An exposed isoleucine marked the site, a hydrophobic helical face on the target, Carrier domain-containing protein. The binder was an antibody Fv. All structures and effects on binding described here were computed, and none was measured in a laboratory.

Target sequence: MDKAAFFAAIAEILEVDGSGLTGEENVRDIGNWDSLSVISFVAMVDSDLGRIVDGEKLKSAVTLNDLAAVAGL

Starting design: VH: EVQLVQSGAEVKKPGSSVKVSCKASGGALSFSFISWVRQAPGQGLEWMGAILPILDKANYAQKFQGRVTITADESTSTAYMELSSLRSEDTAVYYCARLMFLVKSSTYWGQGTLVTVSS VL: NFMLTQPHSVSESPGKTVTISCTRSSGSIGSNNVQWYQQRPGSAPTTVIYENNKRPSGVPDRFSGSIDSSSNSASLTISGLKTEDEADYYCQSLDLRDVYSIFGGGTKLTVL

Structure prediction before any mutation:
């Protein structure tokens, strides 16, 4: 999964339009980064990428690029 | 296999507090939604509150707001429920219930902790 | 908030099919995930359905869950009833966004 596909997956989780995403965006400015979004993200990284999210790294993530790094991209 | 082991039965006096523990195995606690649910003798299941440890976010049923505190210690894989200002009506079996979202899992339940409040 | 209403009891013969309803009083039943739990006397509950219609590993496929928006309800259906299915059954609405949950009042299933 490349970064463009990853940003599209995040946009789908947030239920927003994913066009024009650069990775510099604050995830909370794009959409609702709530409990359901976090659970969906963790599940997607496990299911689609075969990785276990580090909870401390996830807590400190701010941008889409930060989330990509948490997913190991 | 996923298991939740709760602390033992307690007898308490009215006005005191109780803190019940719930130790989890199988997967990191941070990837869980942990609820506390009680059942008075002969009654149904009553949700008290829950915590989502990955976000350190807790919420409580209105009935228990101000009397219940739910916490999690990820380093020991243990969740806690503390109920204060105990009354005789708080006599119940207290369950922890864990939803794990990494292992295609359902909710798993602890064995229950009987708390008896009597004078 | 809202209530989840279940029948107090249902009964049916071995080999037959039973459906237990769970009706939501306000807001849409589909707004939150619904779970179903089985509880035998003296035991902790166990999950038979999660996320409306999914079965945990080890739960037989004769257990199924569904959502019906027109009646604003969830249903647990048990086909091929066995005497071991005799238990109390609870529905639960789970709001993962707000970290909140509500249980139905429970249904006693008798297998005669």

H: and L: mark the binder's heavy and light chains, and unprefixed residues belong to the target. Numbering runs sequentially along each chain rather than by an antibody scheme. At the start, the heavy-chain loops covered the surface around Val38, Ile39 and Val42, while CDR-L3 met Asp34, Leu36 and Ile39. Each candidate was built on and compared with the incumbent, the best design so far.

## Candidate 1

H:F33V and H:I34L replaced CDR-H1 residues lacking stable target contacts, and L:V99L replaced a CDR-L3 valine that grazed Ser35. Once they were made, the predicted interaction strengthened, and all three were kept. L:Leu99 rested against Ser35, H:Val33 brushed Ile39, and H:Leu34 made no lasting contact. Closer packing may have helped, though this candidate alone could not apportion the credit.

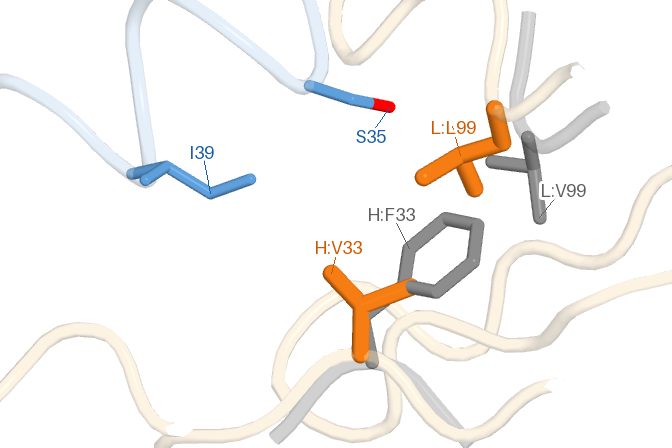
L:V99L and H:F33V beside Ser35 and Ile39, with old side chains gray, new ones orange and target residues blue. The close-ups each come from a single predicted structure, whose polar contacts are dashed; the discussion ignores those that don't recur across predictions.

## Candidate 2

L:L96N replaced a CDR-L3 leucine that lay against Leu36 and Ile39 and shared a backbone hydrogen bond with Leu36. Compared with the incumbent, it produced looser modelled binding and was dropped. Asparagine kept only Ile39, which H:Leu52 no longer reached. A polar amide probably suited this greasy patch poorly.

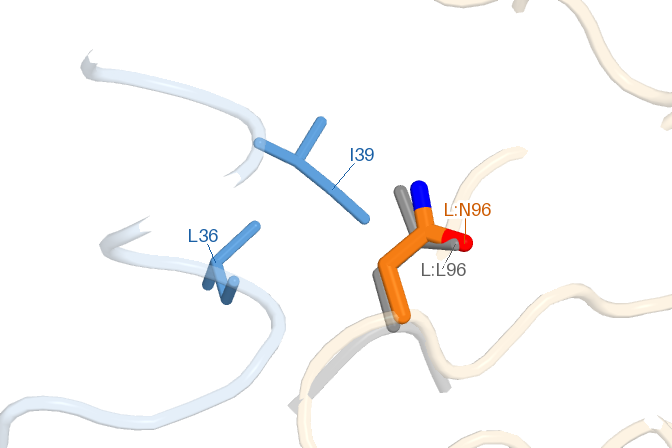
L:L96N with Leu36 and Ile39.

## Candidate 3

H:F101V shrank the CDR-H3 residue covering Ile39 and Val42. It was expected to lower affinity, so phenylalanine stayed. Valine touched both partners, while contacts shifted in the neighbouring loops. The smaller side chain presumably buried less of the helix.

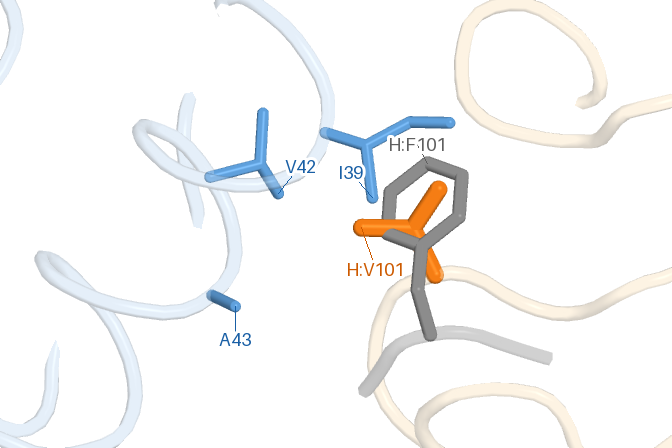
H:F101V facing Ile39, Val42 and Ala43.

## Candidate 4

H:S30Q lengthened a CDR-H1 residue that had no regular partner on the target. With it introduced, predicted binding improved, giving a new incumbent. Glutamine just reached Gly55, perhaps extending the interface's edge, although so light a touch explained little.

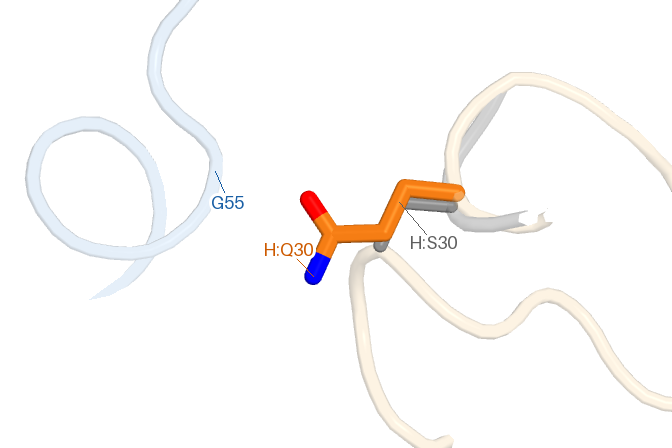
H:S30Q near Gly55.

## Candidate 5

L:R97Y removed a CDR-L3 arginine that formed salt bridges with Glu15 and Asp34 and leaned on Asp34 and Leu36. The computed interaction was severely undermined, and arginine was retained. Tyrosine preserved the packing without the bridges, and H:Leu102 lost Ala43. Giving up positive charge beside these carboxylates was the likely cost.

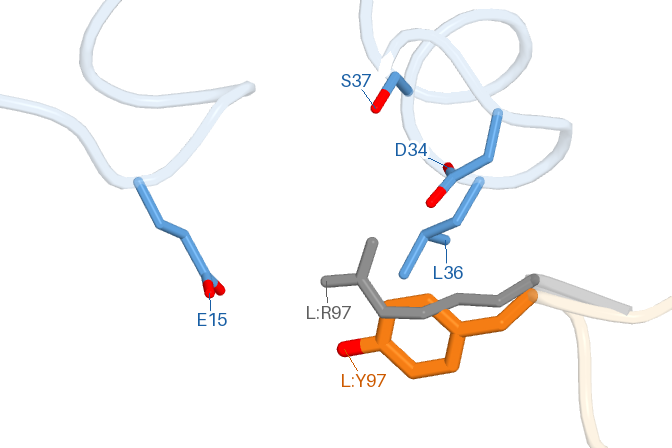
L:R97Y among Glu15, Asp34, Leu36 and Ser37.

## Candidate 6

L:L96M exchanged the leucine on Leu36 and Ile39 for methionine. It produced roughly equivalent predicted binding, and the incumbent stood. Methionine touched Leu36 but lacked the Ile39 contact and the backbone hydrogen bond. Set beside asparagine, this suggested that nonpolar character mattered more than either interaction.

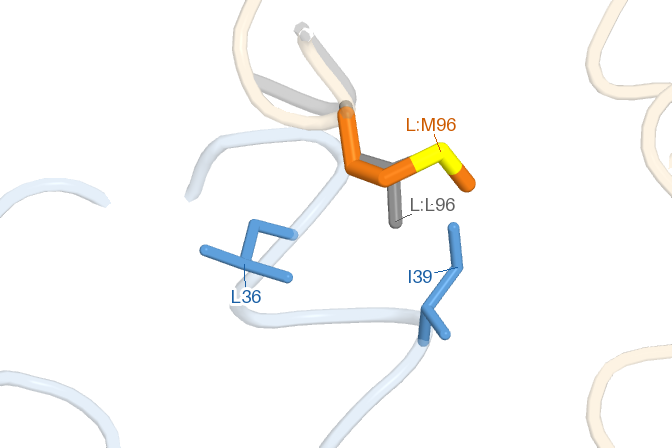
L:L96M beside Leu36 and Ile39.

## Candidate 7

H:F101D put an acid in place of the ring over Ile39 and Val42. It was expected to lower affinity sharply and was discarded. Aspartate held no stable contact, and losses nearby included the hydrogen bond from H:Lys57 to Ser35. A short carboxylate probably could not repay the cost of shedding water against hydrocarbon.

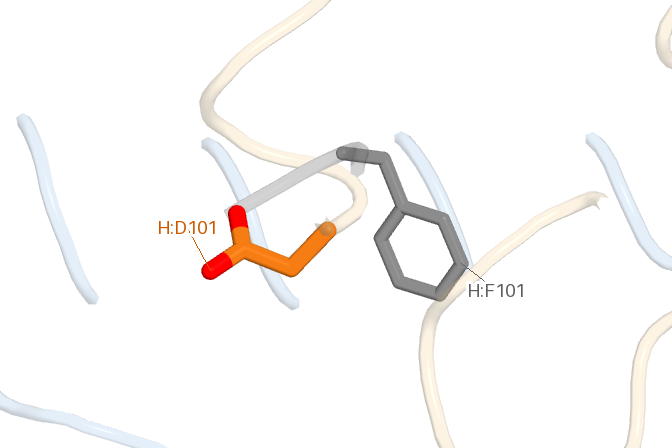
H:F101D, with the old binder laid onto the new pose and no target residue close enough to draw.

## Candidate 8

H:F31V, H:K57N and H:F101L changed, respectively, the CDR-H1 ring on Val42 and Ile52, the CDR-H2 lysine bonded to Ser35, and the ring on Ile39 and Val42. With these introduced, modelled binding weakened greatly, and none was kept. H:Val31 retained only Val42, whereas H:Asn57 and H:Leu101 kept their predecessors' partners. Lost aromatic bulk was a plausible cause, but no replacement was isolated.

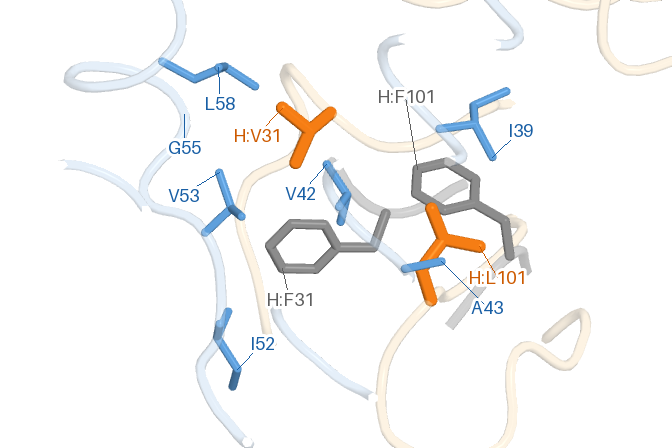
H:F101L and H:F31V with the surface around Ile39, Val42 and Ile52.

## Candidate 9

H:L102F enlarged the CDR-H3 leucine seated on Val42, Ala43 and Asp46. Once it was made, the predicted interaction was undermined, so leucine stayed. Phenylalanine kept Val42 and Asp46 but missed Ala43, and H:Leu52 lost Ile39. The rigid ring may have fitted less snugly.

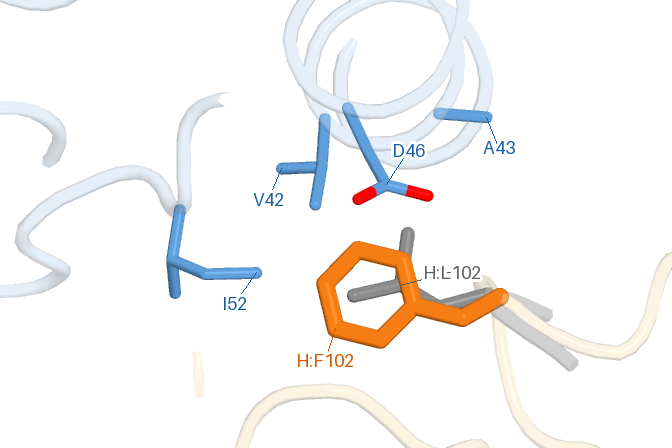
H:L102F with Val42, Ala43, Asp46 and Ile52.

## Candidate 10

H:F31Y, H:I54L and H:F101K replaced the ring on Val42 and Ile52, a CDR-H2 isoleucine on Gly55, and the ring on Ile39 and Val42. Together they produced much looser computed binding and were rejected. H:Tyr31 traded Ile52 for a hydrogen bond to the Val53 backbone, H:Leu54 only skimmed the target, and H:Lys101 lost Val42. Charge at H:101 was a reasonable suspect, given the aspartate result, though the others may have contributed.

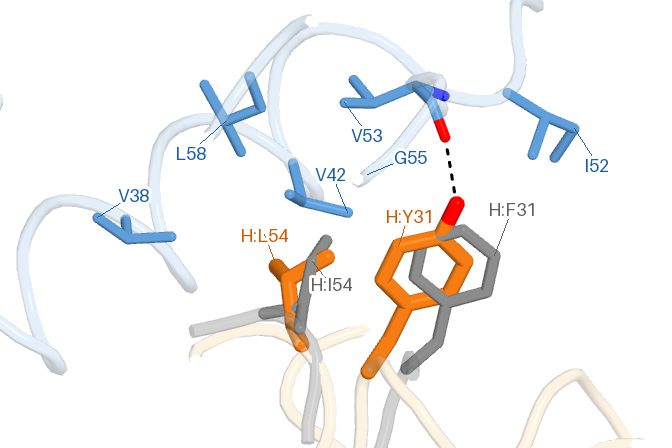
H:F31Y and H:I54L near Val42, Ile52, Val53 and Gly55.

## Candidate 11

H:L102S shortened the leucine touching Val42, Ala43 and Asp46. It was expected to lower affinity and was set aside. Serine reached only Asp46, and L:Leu96 lost its backbone hydrogen bond. Since phenylalanine also missed Ala43, the position appeared to prefer a medium-sized aliphatic side chain.

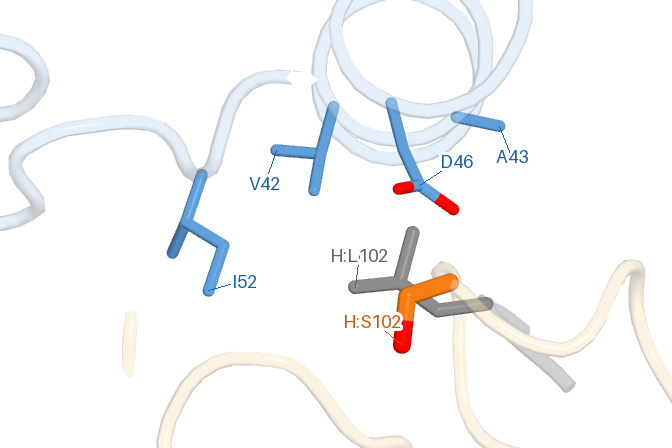
H:L102S with Val42, Ala43, Asp46 and Ile52.

## Candidate 12

H:I54L altered the isoleucine on Gly55, and H:T107V a CDR-H3 threonine without a steady partner. With both introduced, predicted binding stayed about the same, and neither was adopted. H:Leu54 settled on Leu58 instead, while H:Val107 remained unengaged. One nonpolar contact seemingly stood in for another.

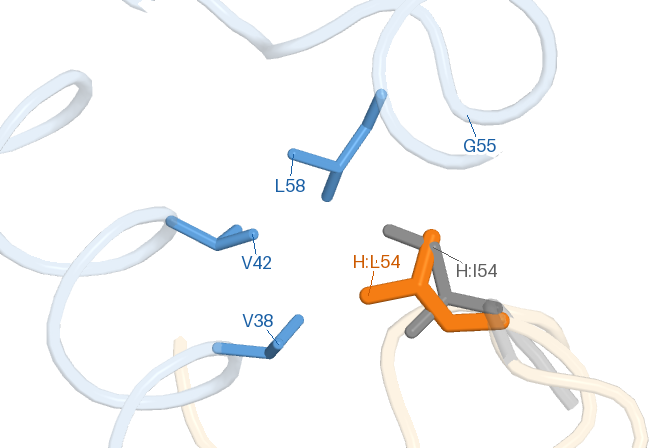
H:I54L among Val38, Val42, Gly55 and Leu58.

## Candidate 13

H:I54V, L:L96D and L:L99I changed, in turn, the residues on Gly55, on Leu36 and Ile39, and on Ser35. Once they were made, the modelled interaction was badly undermined, and the incumbent remained. The binder could not be placed reliably, so no new contacts could be read. Aspartate facing a hydrophobic patch was a possible but unproven cause.

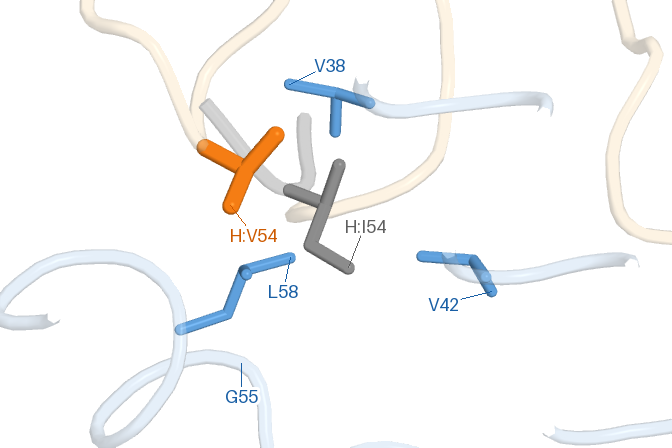
H:I54V with Val38, Val42, Gly55 and Leu58.

## Candidate 14

L:L96Q replaced the leucine against Leu36 and Ile39 with glutamine. Compared with the incumbent, it produced looser predicted binding and was dropped. Glutamine touched both residues but lost the backbone hydrogen bond. Methionine had lost that bond without penalty, making polarity the likelier explanation.

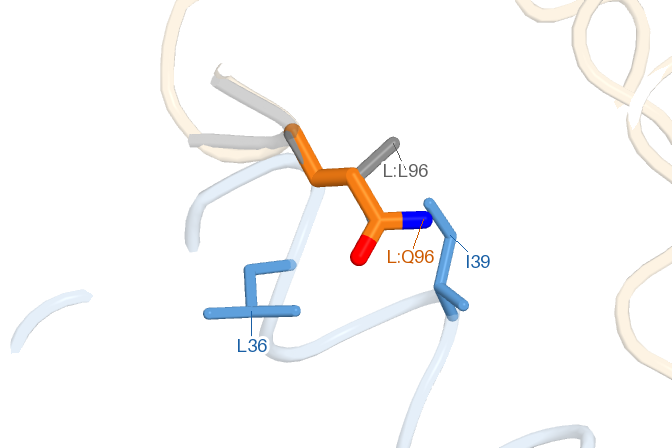
L:L96Q next to Leu36 and Ile39.

## Candidate 15

L:D98I replaced a CDR-L3 aspartate that made no consistent target contact. It was expected to raise affinity and was carried forward. Isoleucine made none either, so contacts did not explain the gain. Removing negative charge from a loop facing Glu15 and Asp34 might have eased repulsion.

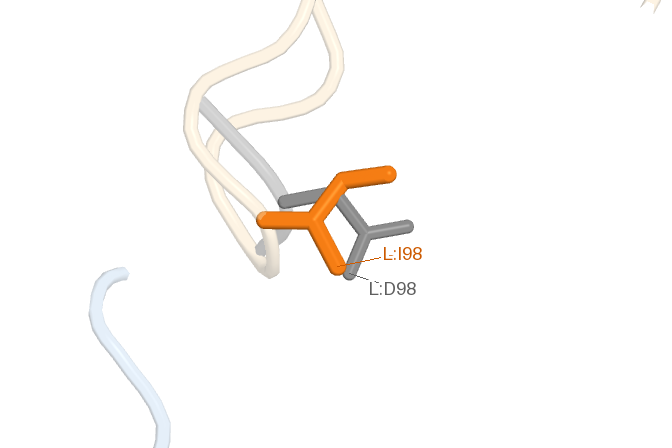
L:D98I, with no target residue near enough to draw.

## Candidate 16

H:V33F restored the starting phenylalanine where valine brushed Ile39. With it introduced, computed binding weakened, so valine stayed. The ring found no lasting target contact and perhaps fitted less well among the binder's loops. This reversal supported a role for H:Val33 in the first candidate's gain.

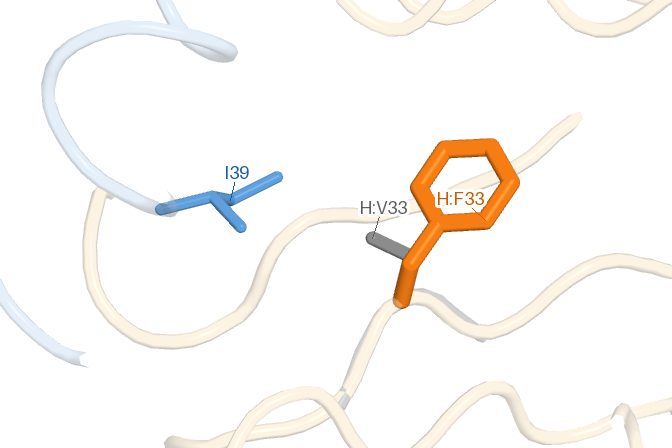
H:V33F near Ile39.

## Candidate 17

H:F101V, L:L96M and L:R97N replaced the ring on Ile39 and Val42, the leucine on Leu36 and Ile39, and the arginine paired with Glu15 and Asp34. The predicted interaction was heavily undermined, and all three were discarded. No trustworthy arrangement of the complex emerged. Earlier single replacements pointed to the lost ring and charge more than to methionine.

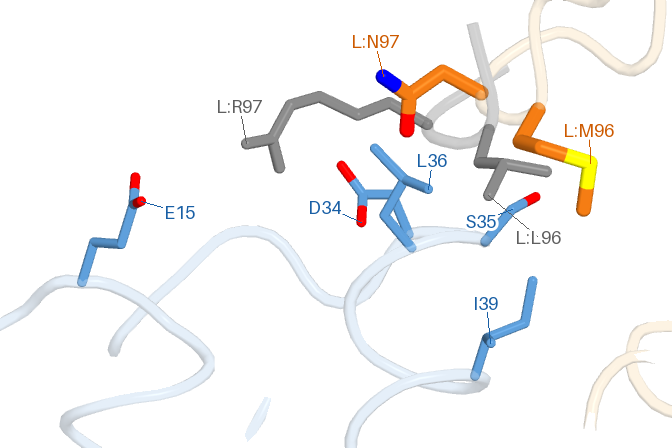
L:R97N and L:L96M with Glu15, Asp34, Ser35, Leu36 and Ile39.

## Candidate 18

H:P53I replaced a CDR-H2 proline lacking stable target contacts, and L:R97K the arginine bridging to Glu15 and Asp34. Together they produced tighter modelled binding and were kept. H:Ile53 gained no partner, but nearby H:Leu55 reached Leu58. L:Lys97 lay against Asp34 and Leu36 without salt bridges, suggesting that positive charge could suffice without close pairing. CDR-H2 may also have settled differently, but neither replacement was tested alone.

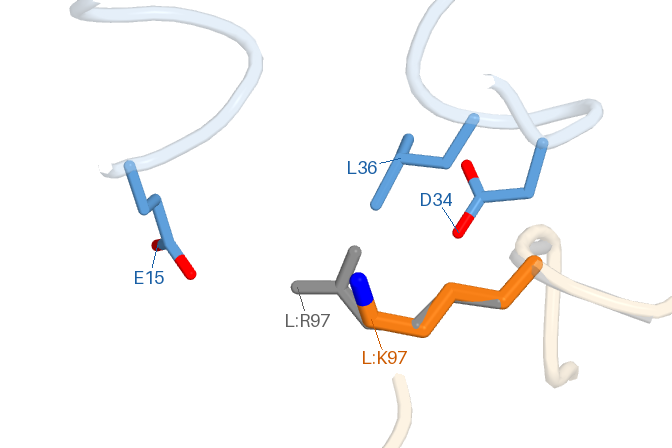
L:R97K beside Glu15, Asp34 and Leu36.

## The resulting design

Candidate 18 was the best overall, predicted to bind far better than the start through a confidently modelled interface. It carried H:S30Q, H:F33V, H:I34L, H:P53I, L:R97K, L:D98I and L:V99L.

Final design: VH: EVQLVQSGAEVKKPGSSVKVSCKASGGALQFSVLSWVRQAPGQGLEWMGAILIILDKANYAQKFQGRVTITADESTSTAYMELSSLRSEDTAVYYCARLMFLVKSSTYWGQGTLVTVSS VL: NFMLTQPHSVSESPGKTVTISCTRSSGSIGSNNVQWYQQRPGSAPTTVIYENNKRPSGVPDRFSGSIDSSSNSASLTISGLKTEDEADYYCQSLDLKILYSIFGGGTKLTVL

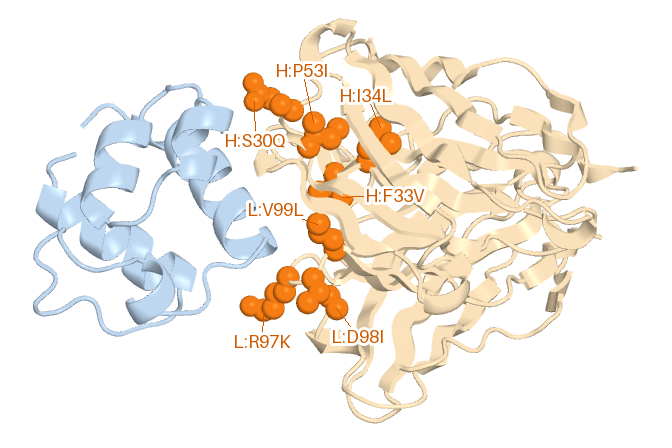
The whole final complex, with the target pale blue, the binder pale orange and side chains that differ from the start as orange spheres.

The predictions favored nonpolar cover along the helix from Leu36 to Ala43: phenylalanine at H:101 over Ile39 and Val42, leucine at H:102 reaching Ala43, and leucine or methionine at L:96 against Leu36. H:Phe31 extended that cover to Ile52, although it was only ever changed alongside other residues. CDR-H2 supplied aliphatic contacts around Val38 and Leu58, while H:Lys57 and L:Leu99 met Ser35. Toward the acidic Glu15 and Asp34, the favored designs had a positive residue at L:97 and isoleucine rather than aspartate at L:98. In CDR-H1, glutamine was preferred at H:30 and valine at H:33.

The predictions argued against shrinking or charging H:101, polar side chains at L:96, serine at H:102, and aromatic rings at H:33, H:102 or L:97. Touching the same target residues was not enough: the favored side chains also matched the local surface in size, polarity and charge.